A 64-residue minibinder on a phage HAD-like domain

The target is a HAD-like domain containing protein from an uncultured Caudovirales phage, and the sequence shown may be one domain of it. HAD-like proteins are best known as phosphatases and related enzymes that rely on acidic residues in their active sites.

Target sequence: MKLSFDFDGTLSRIDVQEYAKSLVESGHEVWIITSRYSAEAGMEKGWPWIEQQNLAVFSVAEECGILTERIIFTNGEAKINWIKSQGFAFHLDDDVDELMKISEGQDPCRPVNVDHFEWKKTCNVR

Starting binder sequence: SWREEVAKLSPEDQEAFRLFVESENKYQAELGLRKSSEEDLFAIFKRVKKAGYALSESFKRYLQ

Backbone model:
């Protein structure tokens, strides 16, 4: 199964990290898709500090076993632009506007709100 | 508790954690993202620091 997680408000949470780690250990393909800026985009904008700020993302990815090549920085663009037609079964996020855009995008990817009481049950489909 | 672990850090590391929290909160606010709890941020901070990350100078410039 191929899944993606937002970072801020989602994978930044310890409980979400534990879930993502368990998915990786079970052999699932796990990605991070974040609206943060990449280090390259930050440098182009005159924001040299972005690289160090993104160490938070890379350190969590390492803890979860998420491969570096499976981290997408959208540079503020809508996440559906990276999800559409890419074979994601689920996208986990806390941002209702992003989840609505995915739902409305007519893509098979199912948006999951990590603030929902039983969010893990939505992703635990066999 | 995580608060007790923070209190046991050197003064330099306590300041680095404070700057890390301020930096993450500022970035989250600028992008309209939800703030992370300090407990979650401390867990991340410990991993970033263990990897040899020098947290103070870039964050200071960013927070200025």
């Amino acid at each position: 199964m191929k899944l993606s997680f937002d970072f801020d408000g989602t994978l930044s949470r310890i409980d979400v990290q534990e879930y993502a780690k368990s998915l990786v250990e079970s052999g699932h393909e796990v990605w991070i898709i974040t609206s943060r800026y990449s280090a390259e985009a930050g440098m182009e904008k005159g924001w040299p500090w972005i690289e160090q700020q993104n160490l938070a993302v890379f350190s969590v990815a390492e803890e979860c076993g998420i491969l570096t090549e499976r981290i997408i920085f959208t540079n503020g663009e809508a996440k559906i632009n990276w999800i559409k037609s890419q074979g994601f079964a689920f996208h986990l996020d806390d941002d209702v506007d992003e989840l609505m855009k995915i739902s409305e995008g007519q893509d098979p990817c199912r948006p999951v709100n990590v603030d929902h009481f039983e969010w893990k049950k939505t992703c635990n489909v066999r | 508790s995580w608060r007790e672990e923070v209190a046991k850090l050197s003064p330099e590391d306590q300041e680095a954690f404070r700057l890390f929290v301020e930096s993450e909160n500022k970035y989250q606010a600028e992008l309209g993202l939800r703030k992370s709890s300090e407990e979650d941020l401390f867990a991340i901070f410990k991993r970033v620091k263990k990897a040899g990350y020098a947290l103070s100078e870039s964050f200071k410039r960013y927070l200025q």

Every structure here is a computer model, every verdict on binding is inferred from such models, and nothing was measured.

How does the starting design sit? Two binder helices and the loop between them face the target. On helix 2, Y27 lies against the target's R36, I50 and Q53, while Q28 hydrogen-bonds to D8. In the loop, R34 forms salt bridges with the target's D94 and D115. Along helix 3, D40 meets R13 and I14, I44 reaches S12, A56 and V60, and R47 meets Q17 and E63. Further along, Y53, S58, F59 and Y62 touch a patch around W49, Q52, Q53 and L55. Each trial below changes the working design, meaning the best one so far.

1. Q: R34 sits in the binder's loop, in salt bridges with the target's D94 and D115. Y62, near the end of helix 3, rests on W49 and Q53. What happens with R34L + Y62R? A: The pair is predicted to be strongly deleterious, so the working design stays. The model settles on no dependable pose, and new contacts cannot be read. One likely factor is that leucine has no charge to offer two aspartates, though the trial cannot separate the two swaps.

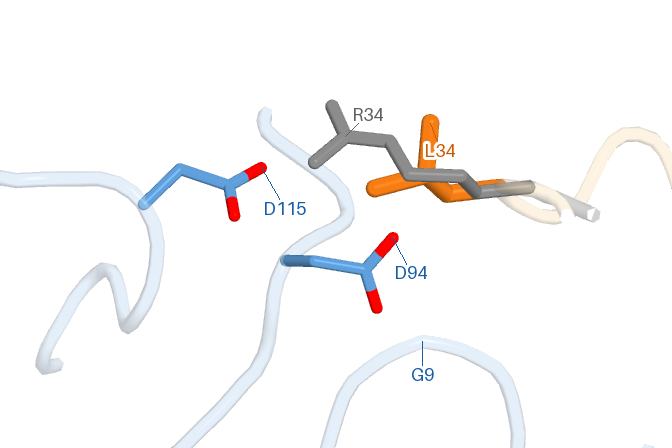
R34L in close-up, with the old side chain gray, the new one orange, and the target's G9, D94 and D115 blue. The close-ups each come from a single predicted structure, whose polar contacts are dashed; a bond that most other predictions lack is treated as absent in the text.

2. Q: S23 on helix 2 hydrogen-bonds to the target's Q53 through both its backbone and its side chain. S58 on helix 3 touches Q52. What does S23V + S58R do? A: It is predicted to weaken binding greatly, and the working design is kept. Again the variant has no reliable pose. Valine cannot replace a side-chain hydrogen bond, which may contribute, but the share of each swap is unknown.

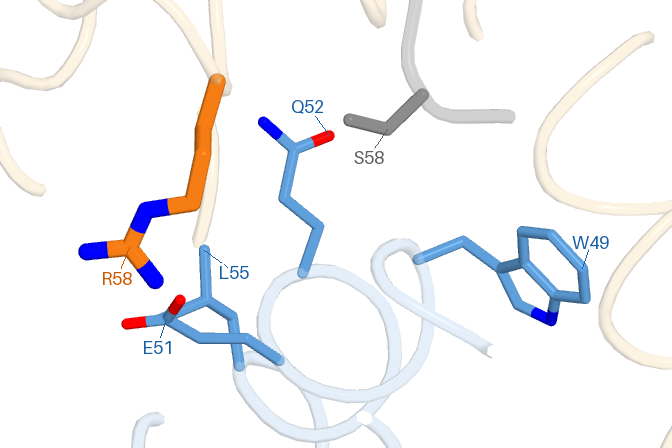
S58R laid onto the earlier design's pose, near the target's W49, E51, Q52 and L55.

3. Q: Q28 on helix 2 hydrogen-bonds to the target's D8 and lies against it. How does a positive charge fare there, in Q28K? A: The swap is predicted to be neutral, and the working design is unchanged. K28 does form a salt bridge with D8, but it also comes close to the target's R36, a like charge. Nearby, E24 gains a hydrogen bond to Q53, while L31 loses its contact with R36. The attraction and the repulsion may roughly cancel.

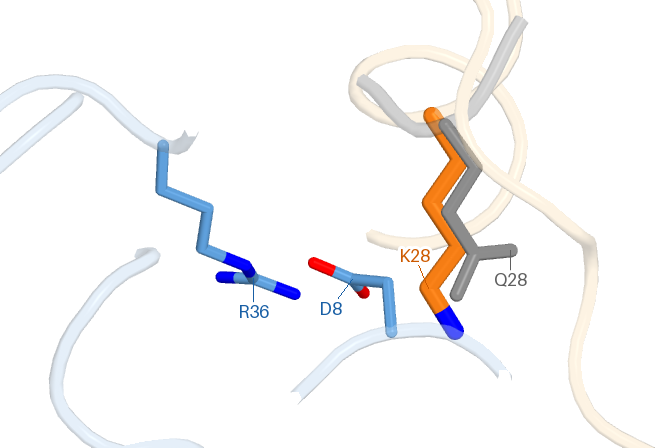
Q28K beside the target's D8 and R36.

4. Q: Y27 on helix 2 covers the target's R36, I50 and Q53 and hydrogen-bonds to the backbone of Y37. Y53 on helix 3 lies on Q52 and L55. What if both aromatic rings go, in Y27K + Y53L? A: This trial is predicted to diminish binding severely, so neither swap is carried forward. No trustworthy pose emerges. Losing two broad aromatic surfaces at once is a plausible cause, but the contacts cannot confirm it.

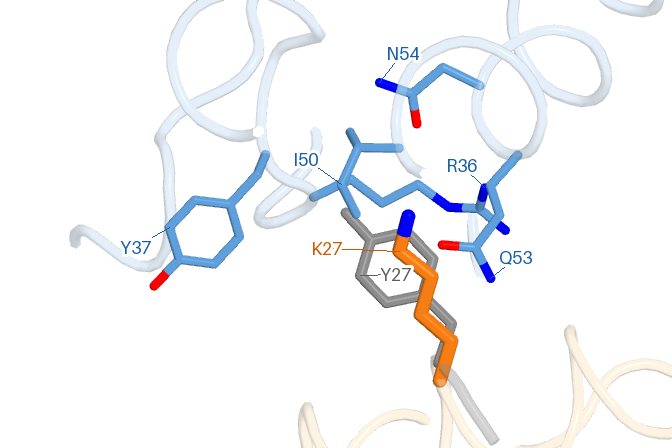
Y27K laid onto the earlier design's pose, near the target's R36, Y37, I50, Q53 and N54.

5. Q: R47 on helix 3 hydrogen-bonds to the target's Q17 and rests on E63. L55, further along the helix, only grazes Q52. What does trimming both do, in R47A + L55A? A: The pair is predicted to be beneficial and becomes the working design. A47 now sits against the target's S59, and A55 still only grazes Q52. Elsewhere, the binder's K50 picks up a salt bridge with E63. Perhaps the smaller side chain at 47 leaves E63 free for K50, though the gain belongs to the pair.

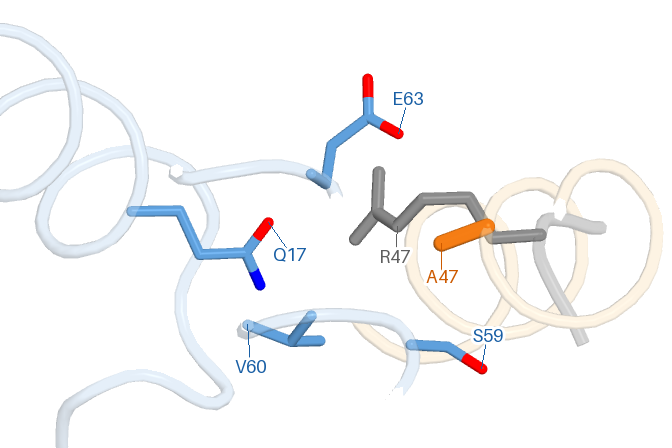
R47A near the target's Q17, S59, V60 and E63.

6. Q: L33 in the loop touches the target's D8. A51 on helix 3 makes only slight contact with S59 and E62. What do two histidines bring, in L33H + A51H? A: They are predicted to strengthen binding, and both are carried forward. H33 keeps its contact with D8. H51 now lies on S59 and E62 and hydrogen-bonds to E63. A polar ring probably suits this acidic, polar surface better than a plain hydrocarbon, but the trial does not say which histidine matters more.

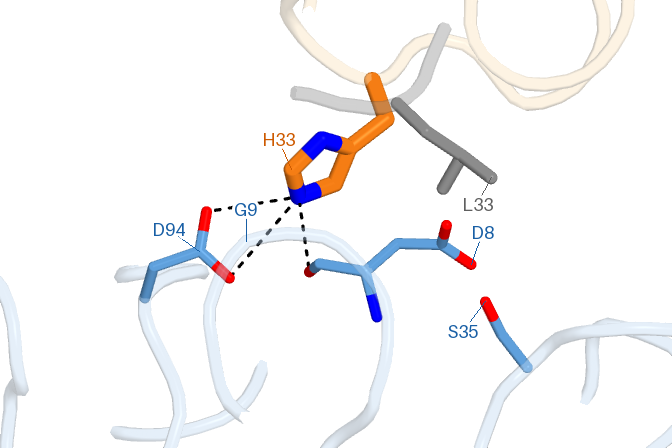
L33H near the target's D8, G9, S35 and D94.

7. Q: R34 still bridges to the target's D94 and D115, although the like-charged R13 is close. Y62 rests on W49. What follows from R34Q + Y62H? A: The outcome is predicted to be much worse binding, and the working design stands. Neither Q34 nor H62 holds a lasting contact with the target, and K50 loses some of its contact with E63. Glutamine is polar but uncharged, so it cannot form the salt bridges, a likely part of the loss.

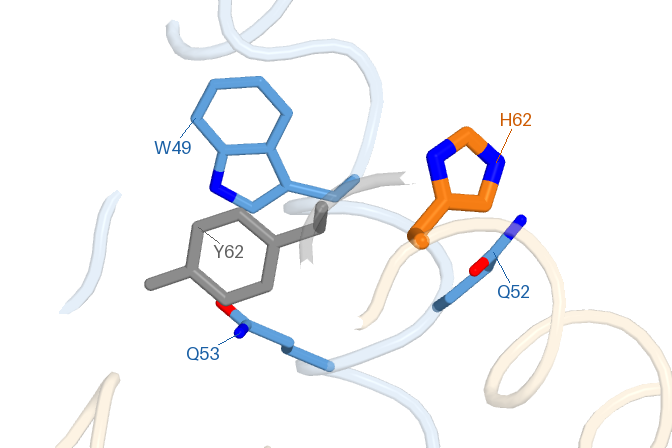
Y62H near the target's W49, Q52 and Q53.

8. Q: E39, early in helix 3, lies against the target's I14. A47 touches S59 and E63. What does E39K + A47V change? A: It is predicted to be strongly deleterious and is dropped. Oddly, K39 and V47 touch the same target residues as before. The visible differences are nearby: K50 no longer lies against E63, and the hydrogen bond of H51 moves from E63 to E62. These shifts are small beside the predicted loss, so the contacts do not fully explain it.

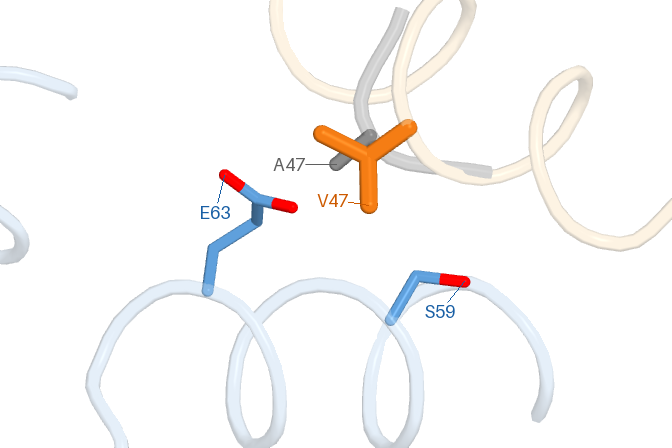
A47V beside the target's S59 and E63.

9. Q: K50 on helix 3 both lies against the target's E63 and forms a salt bridge with it. What becomes of that spot with K50M, a single swap? A: Binding is predicted to be far worse, and the working design keeps its lysine. M50 has only a trace of contact with E63. Methionine is similar in length but carries no charge, so the lost salt bridge is the likely reason. With nothing else changed, the loss can be assigned to this position.

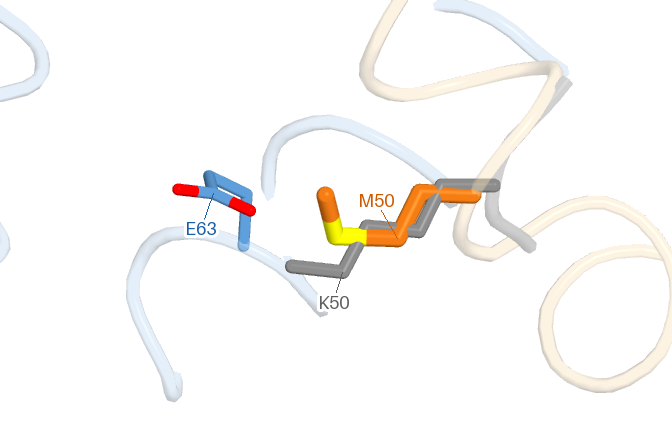
K50M beside the target's E63.

10. Q: E39 touches the target's I14, while H51 lies on S59 and E62 and hydrogen-bonds to E63. How does E39Q + H51M fare? A: The pair is predicted to diminish binding sharply, so the working design is unchanged. Q39 scarcely reaches I14. M51 turns to F58 and S59 and gives up its hydrogen bond to E63, while K50 loses contact there too. Some contacts appear elsewhere, including D40 on I14, but they do not rescue the design. Methionine's lack of polarity beside glutamates may be part of the problem.

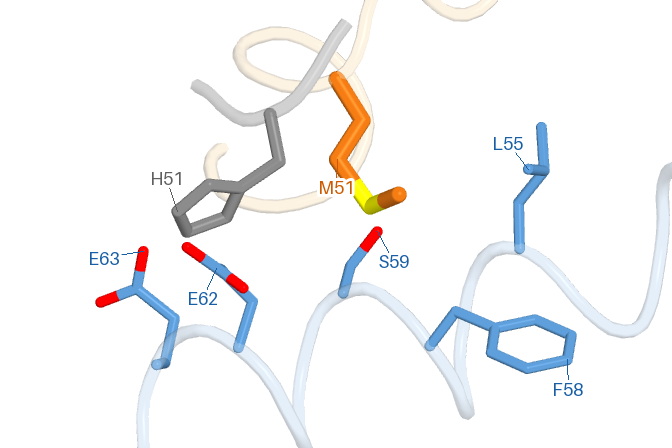
H51M near the target's L55, F58, S59, E62 and E63.

11. Q: Q28 hydrogen-bonds to the target's D8. What if that polar side chain becomes a flexible, nonpolar one, in Q28M? A: The swap is predicted to be beneficial, and M28 joins the working design. The hydrogen bond is gone, yet M28 still lies against D8. A methionine beside an aspartate is not an obvious improvement, and the listed contacts do not explain the gain. Because the swap stands alone, the gain does belong to position 28.

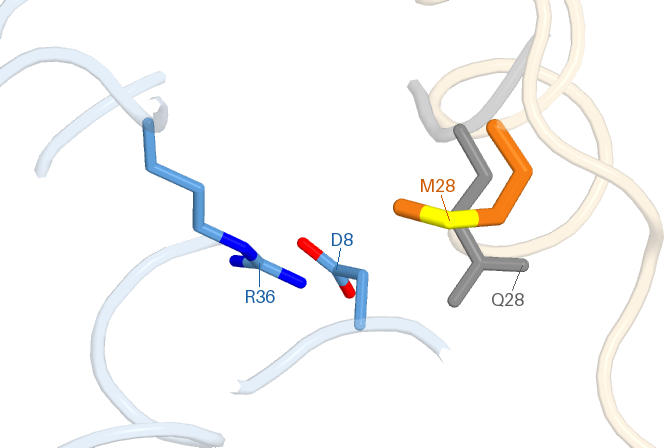
Q28M near the target's D8 and R36.

12. Q: Y27 covers the target's R36, I50 and Q53, and R34 bridges to D94 and D115. Can larger and smaller rings take over, in Y27W + R34H? A: The trial is predicted to weaken binding greatly, and both swaps are discarded. W27 makes only faint contact with W49 and Q53, and H34 only skims D94. The neighboring H33 also loses its contacts with D8 and D94. Histidine is shorter than arginine and often uncharged, which probably costs the salt bridges, but the two swaps remain entangled.

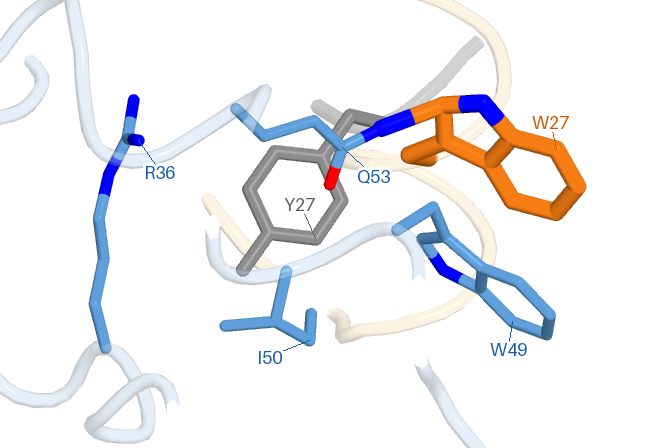
Y27W near the target's R36, W49, I50 and Q53.

13. Q: E24 on helix 2 forms a salt bridge with the target's R36, though it also sits near the like-charged D8. D40 on helix 3 touches R13 and hydrogen-bonds to the backbone of I14. What does E24N + D40E do? A: Much worse binding is predicted, and the working design remains. N24 makes only light contact with R36 and Q53. E40 still touches R13 but loses the hydrogen bond to I14. Asparagine has no charge to pair with R36, a possible factor, as is the longer acid at 40.

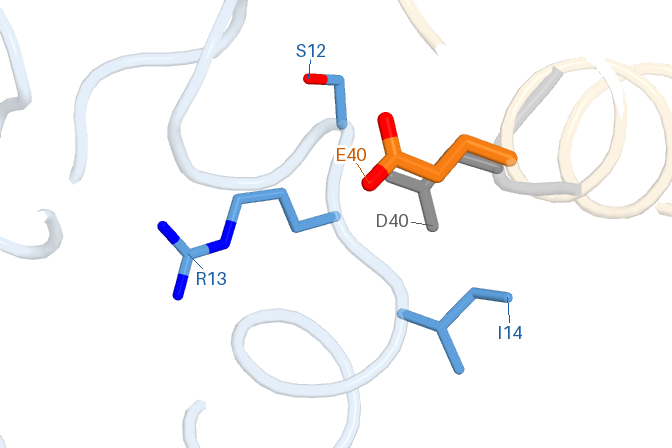
D40E near the target's S12, R13 and I14.

14. Q: Y27 again covers R36, I50 and Q53 of the target, and E39 lies against I14. What happens when both become leucine, in Y27L + E39L? A: The pair is predicted to be strongly deleterious, and neither leucine is kept. L27 holds on to Q53 alone, L39 has no lasting contact, and the whole binder shifts on the target. K50, H51 and Y53 each lose a contact as well. Leucine offers less surface than tyrosine at 27, which may contribute to the slip.

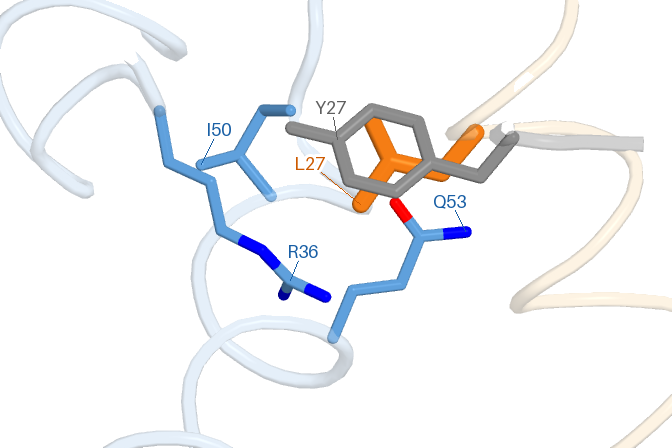
Y27L near the target's R36, I50 and Q53.

15. Q: S58, late in helix 3, touches the target's Q52. Does a longer side chain help there, in S58M alone? A: It is predicted to bind worse, a plain loss rather than a large one, and serine stays. M58 still touches Q52 and even gains a hydrogen bond to it through its own backbone, while E24 gains one to Q53. More contacts are listed, not fewer, so they do not explain the result.

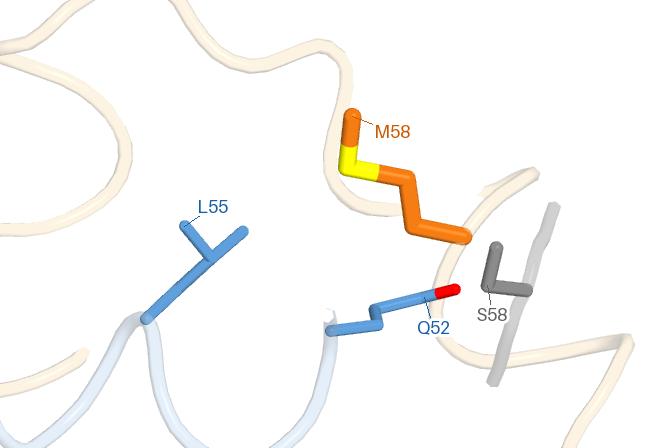
S58M near the target's Q52 and L55.

16. Q: R34 holds the target's D94 and D115, and Y53 lies on L55. What if the charge is kept but the shape changes, in R34K + Y53L? A: The pair is predicted to be deleterious, though not drastically, and the working design stays. K34 retains both salt bridges, and L53 still touches L55. H33, however, trades its hydrogen bonds with D8 and D94 for one with S35. That rearrangement may account for some of the loss, but neither swap can be singled out.

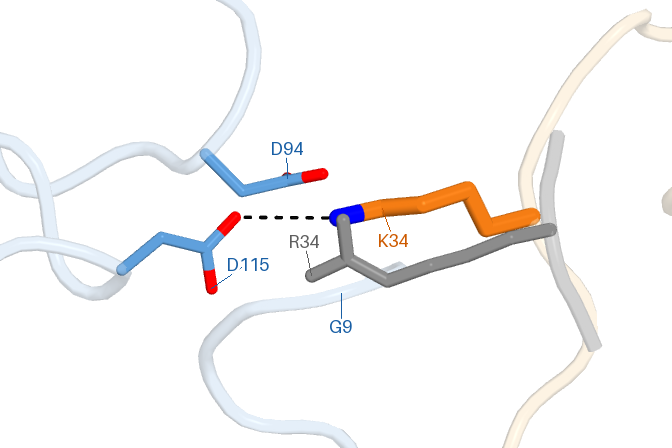
R34K near the target's G9, D94 and D115.

17. Q: Y27 covers R36, I50 and Q53, and Y53 lies on L55. What do two arginines do in their place, in Y27R + Y53R? A: The trial is predicted to boost binding, and both arginines enter the working design. R27 forms a salt bridge with the target's D8 and still touches Q53, despite the like-charged R36 nearby. R53 has only slight contact with L55. Some older bonds disappear, including E24 to R36. The new salt bridge is a reasonable explanation, but an incomplete one: lysine at 27, also positive, came with a large predicted loss in trial 4.

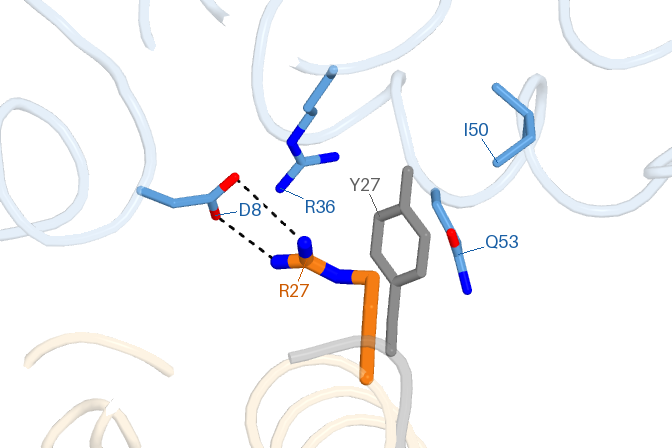
Y27R near the target's D8, R36, I50 and Q53.

18. Q: D40 touches the target's R13 and hydrogen-bonds to the backbone of I14. A55 lies against F58. What does D40K + A55S do? A: Binding is predicted to be far worse, so both swaps are dropped. The model finds no dependable pose. Lysine puts a positive charge where the target already has R13, so repulsion is a likely contributor. The part played by S55 is unknown.

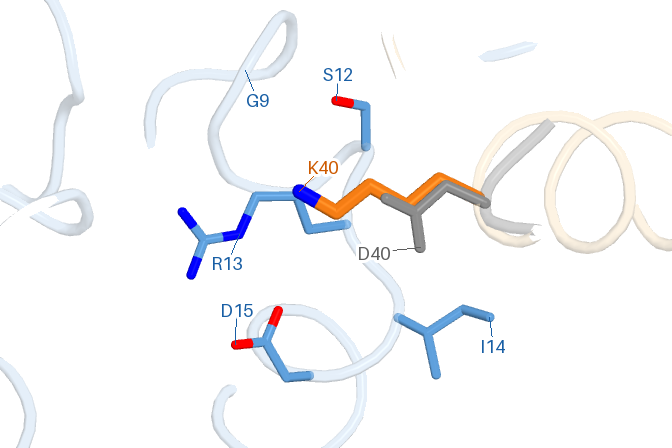
D40K laid onto the earlier design's pose, near the target's G9, S12, R13, I14 and D15.

19. Q: A55 lies against the target's F58, and F59 reaches F58, T68 and F73. What if one side chain grows and the other loses its ring, in A55V + F59L? A: The pair is predicted to be neutral, and the working design is kept. V55 still touches F58, and L59 does too but no longer reaches T68 or F73. Both replacements are nonpolar, which may be why this greasy patch tolerates them.

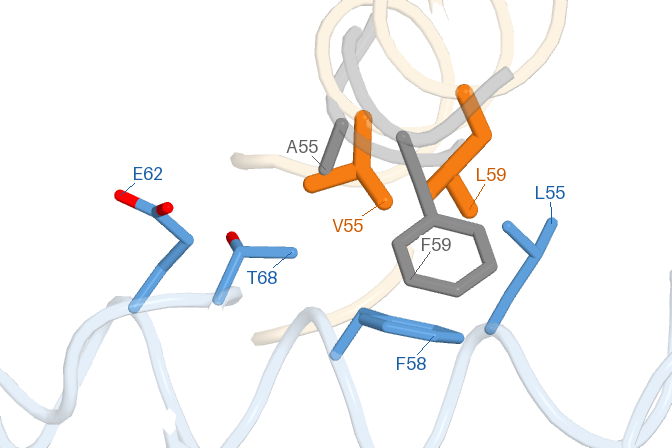
F59L and A55V, with the old binder laid onto the new pose, near the target's L55, F58, E62 and T68.

The overall best is therefore the design from trial 17. It differs from the start by Y27R, Q28M, L33H, R47A, A51H, Y53R and L55A, and is predicted to bind far better, with a confident modelled interface.

Final binder sequence: SWREEVAKLSPEDQEAFRLFVESENKRMAELGHRKSSEEDLFAIFKAVKKHGRAASESFKRYLQ

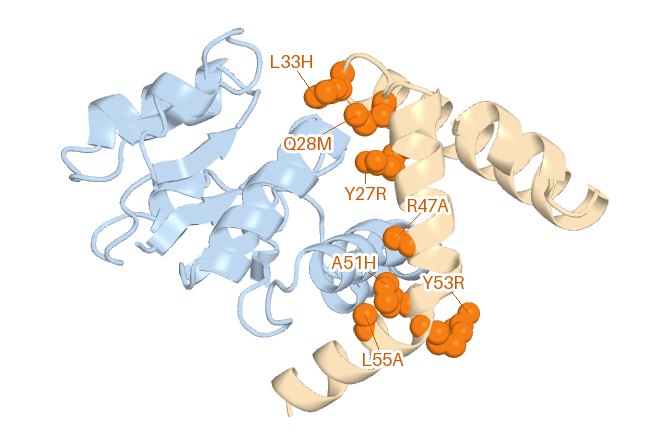
The whole final complex, with the target pale blue, the binder pale orange, and the side chains that differ from the start shown as orange spheres.

What does this target want from a binder? The predictions favor positive charge where the target is acidic. K50 opposite E63 is the clearest case, since removing its charge alone brings a large predicted loss. R34 facing D94 and D115 looks similar: all four replacements sit in losing pairs, and the mildest loss comes with lysine, which keeps the charge. At 27, arginine comes with a gain, while lysine, tryptophan and leucine come with large losses, so charge alone is not the rule.

Near the target's R13 and I14, the predictions favor keeping the acids E39 and D40, though every swap there was paired. Around S59 to E63, they favor a small alanine at 47 and a polar histidine at 51; valine and methionine there appear only in losing pairs. Position 28 favors methionine for reasons the contacts do not show, and 58 favors a small serine. Facing F58, positions 55 and 59 seem to accept modest nonpolar changes.

What to avoid, then, is uncharged side chains at 34 and 50, a positive charge at 40 beside R13, and bulk at 58. Where swaps came in pairs, these lessons remain tentative until each is tried alone.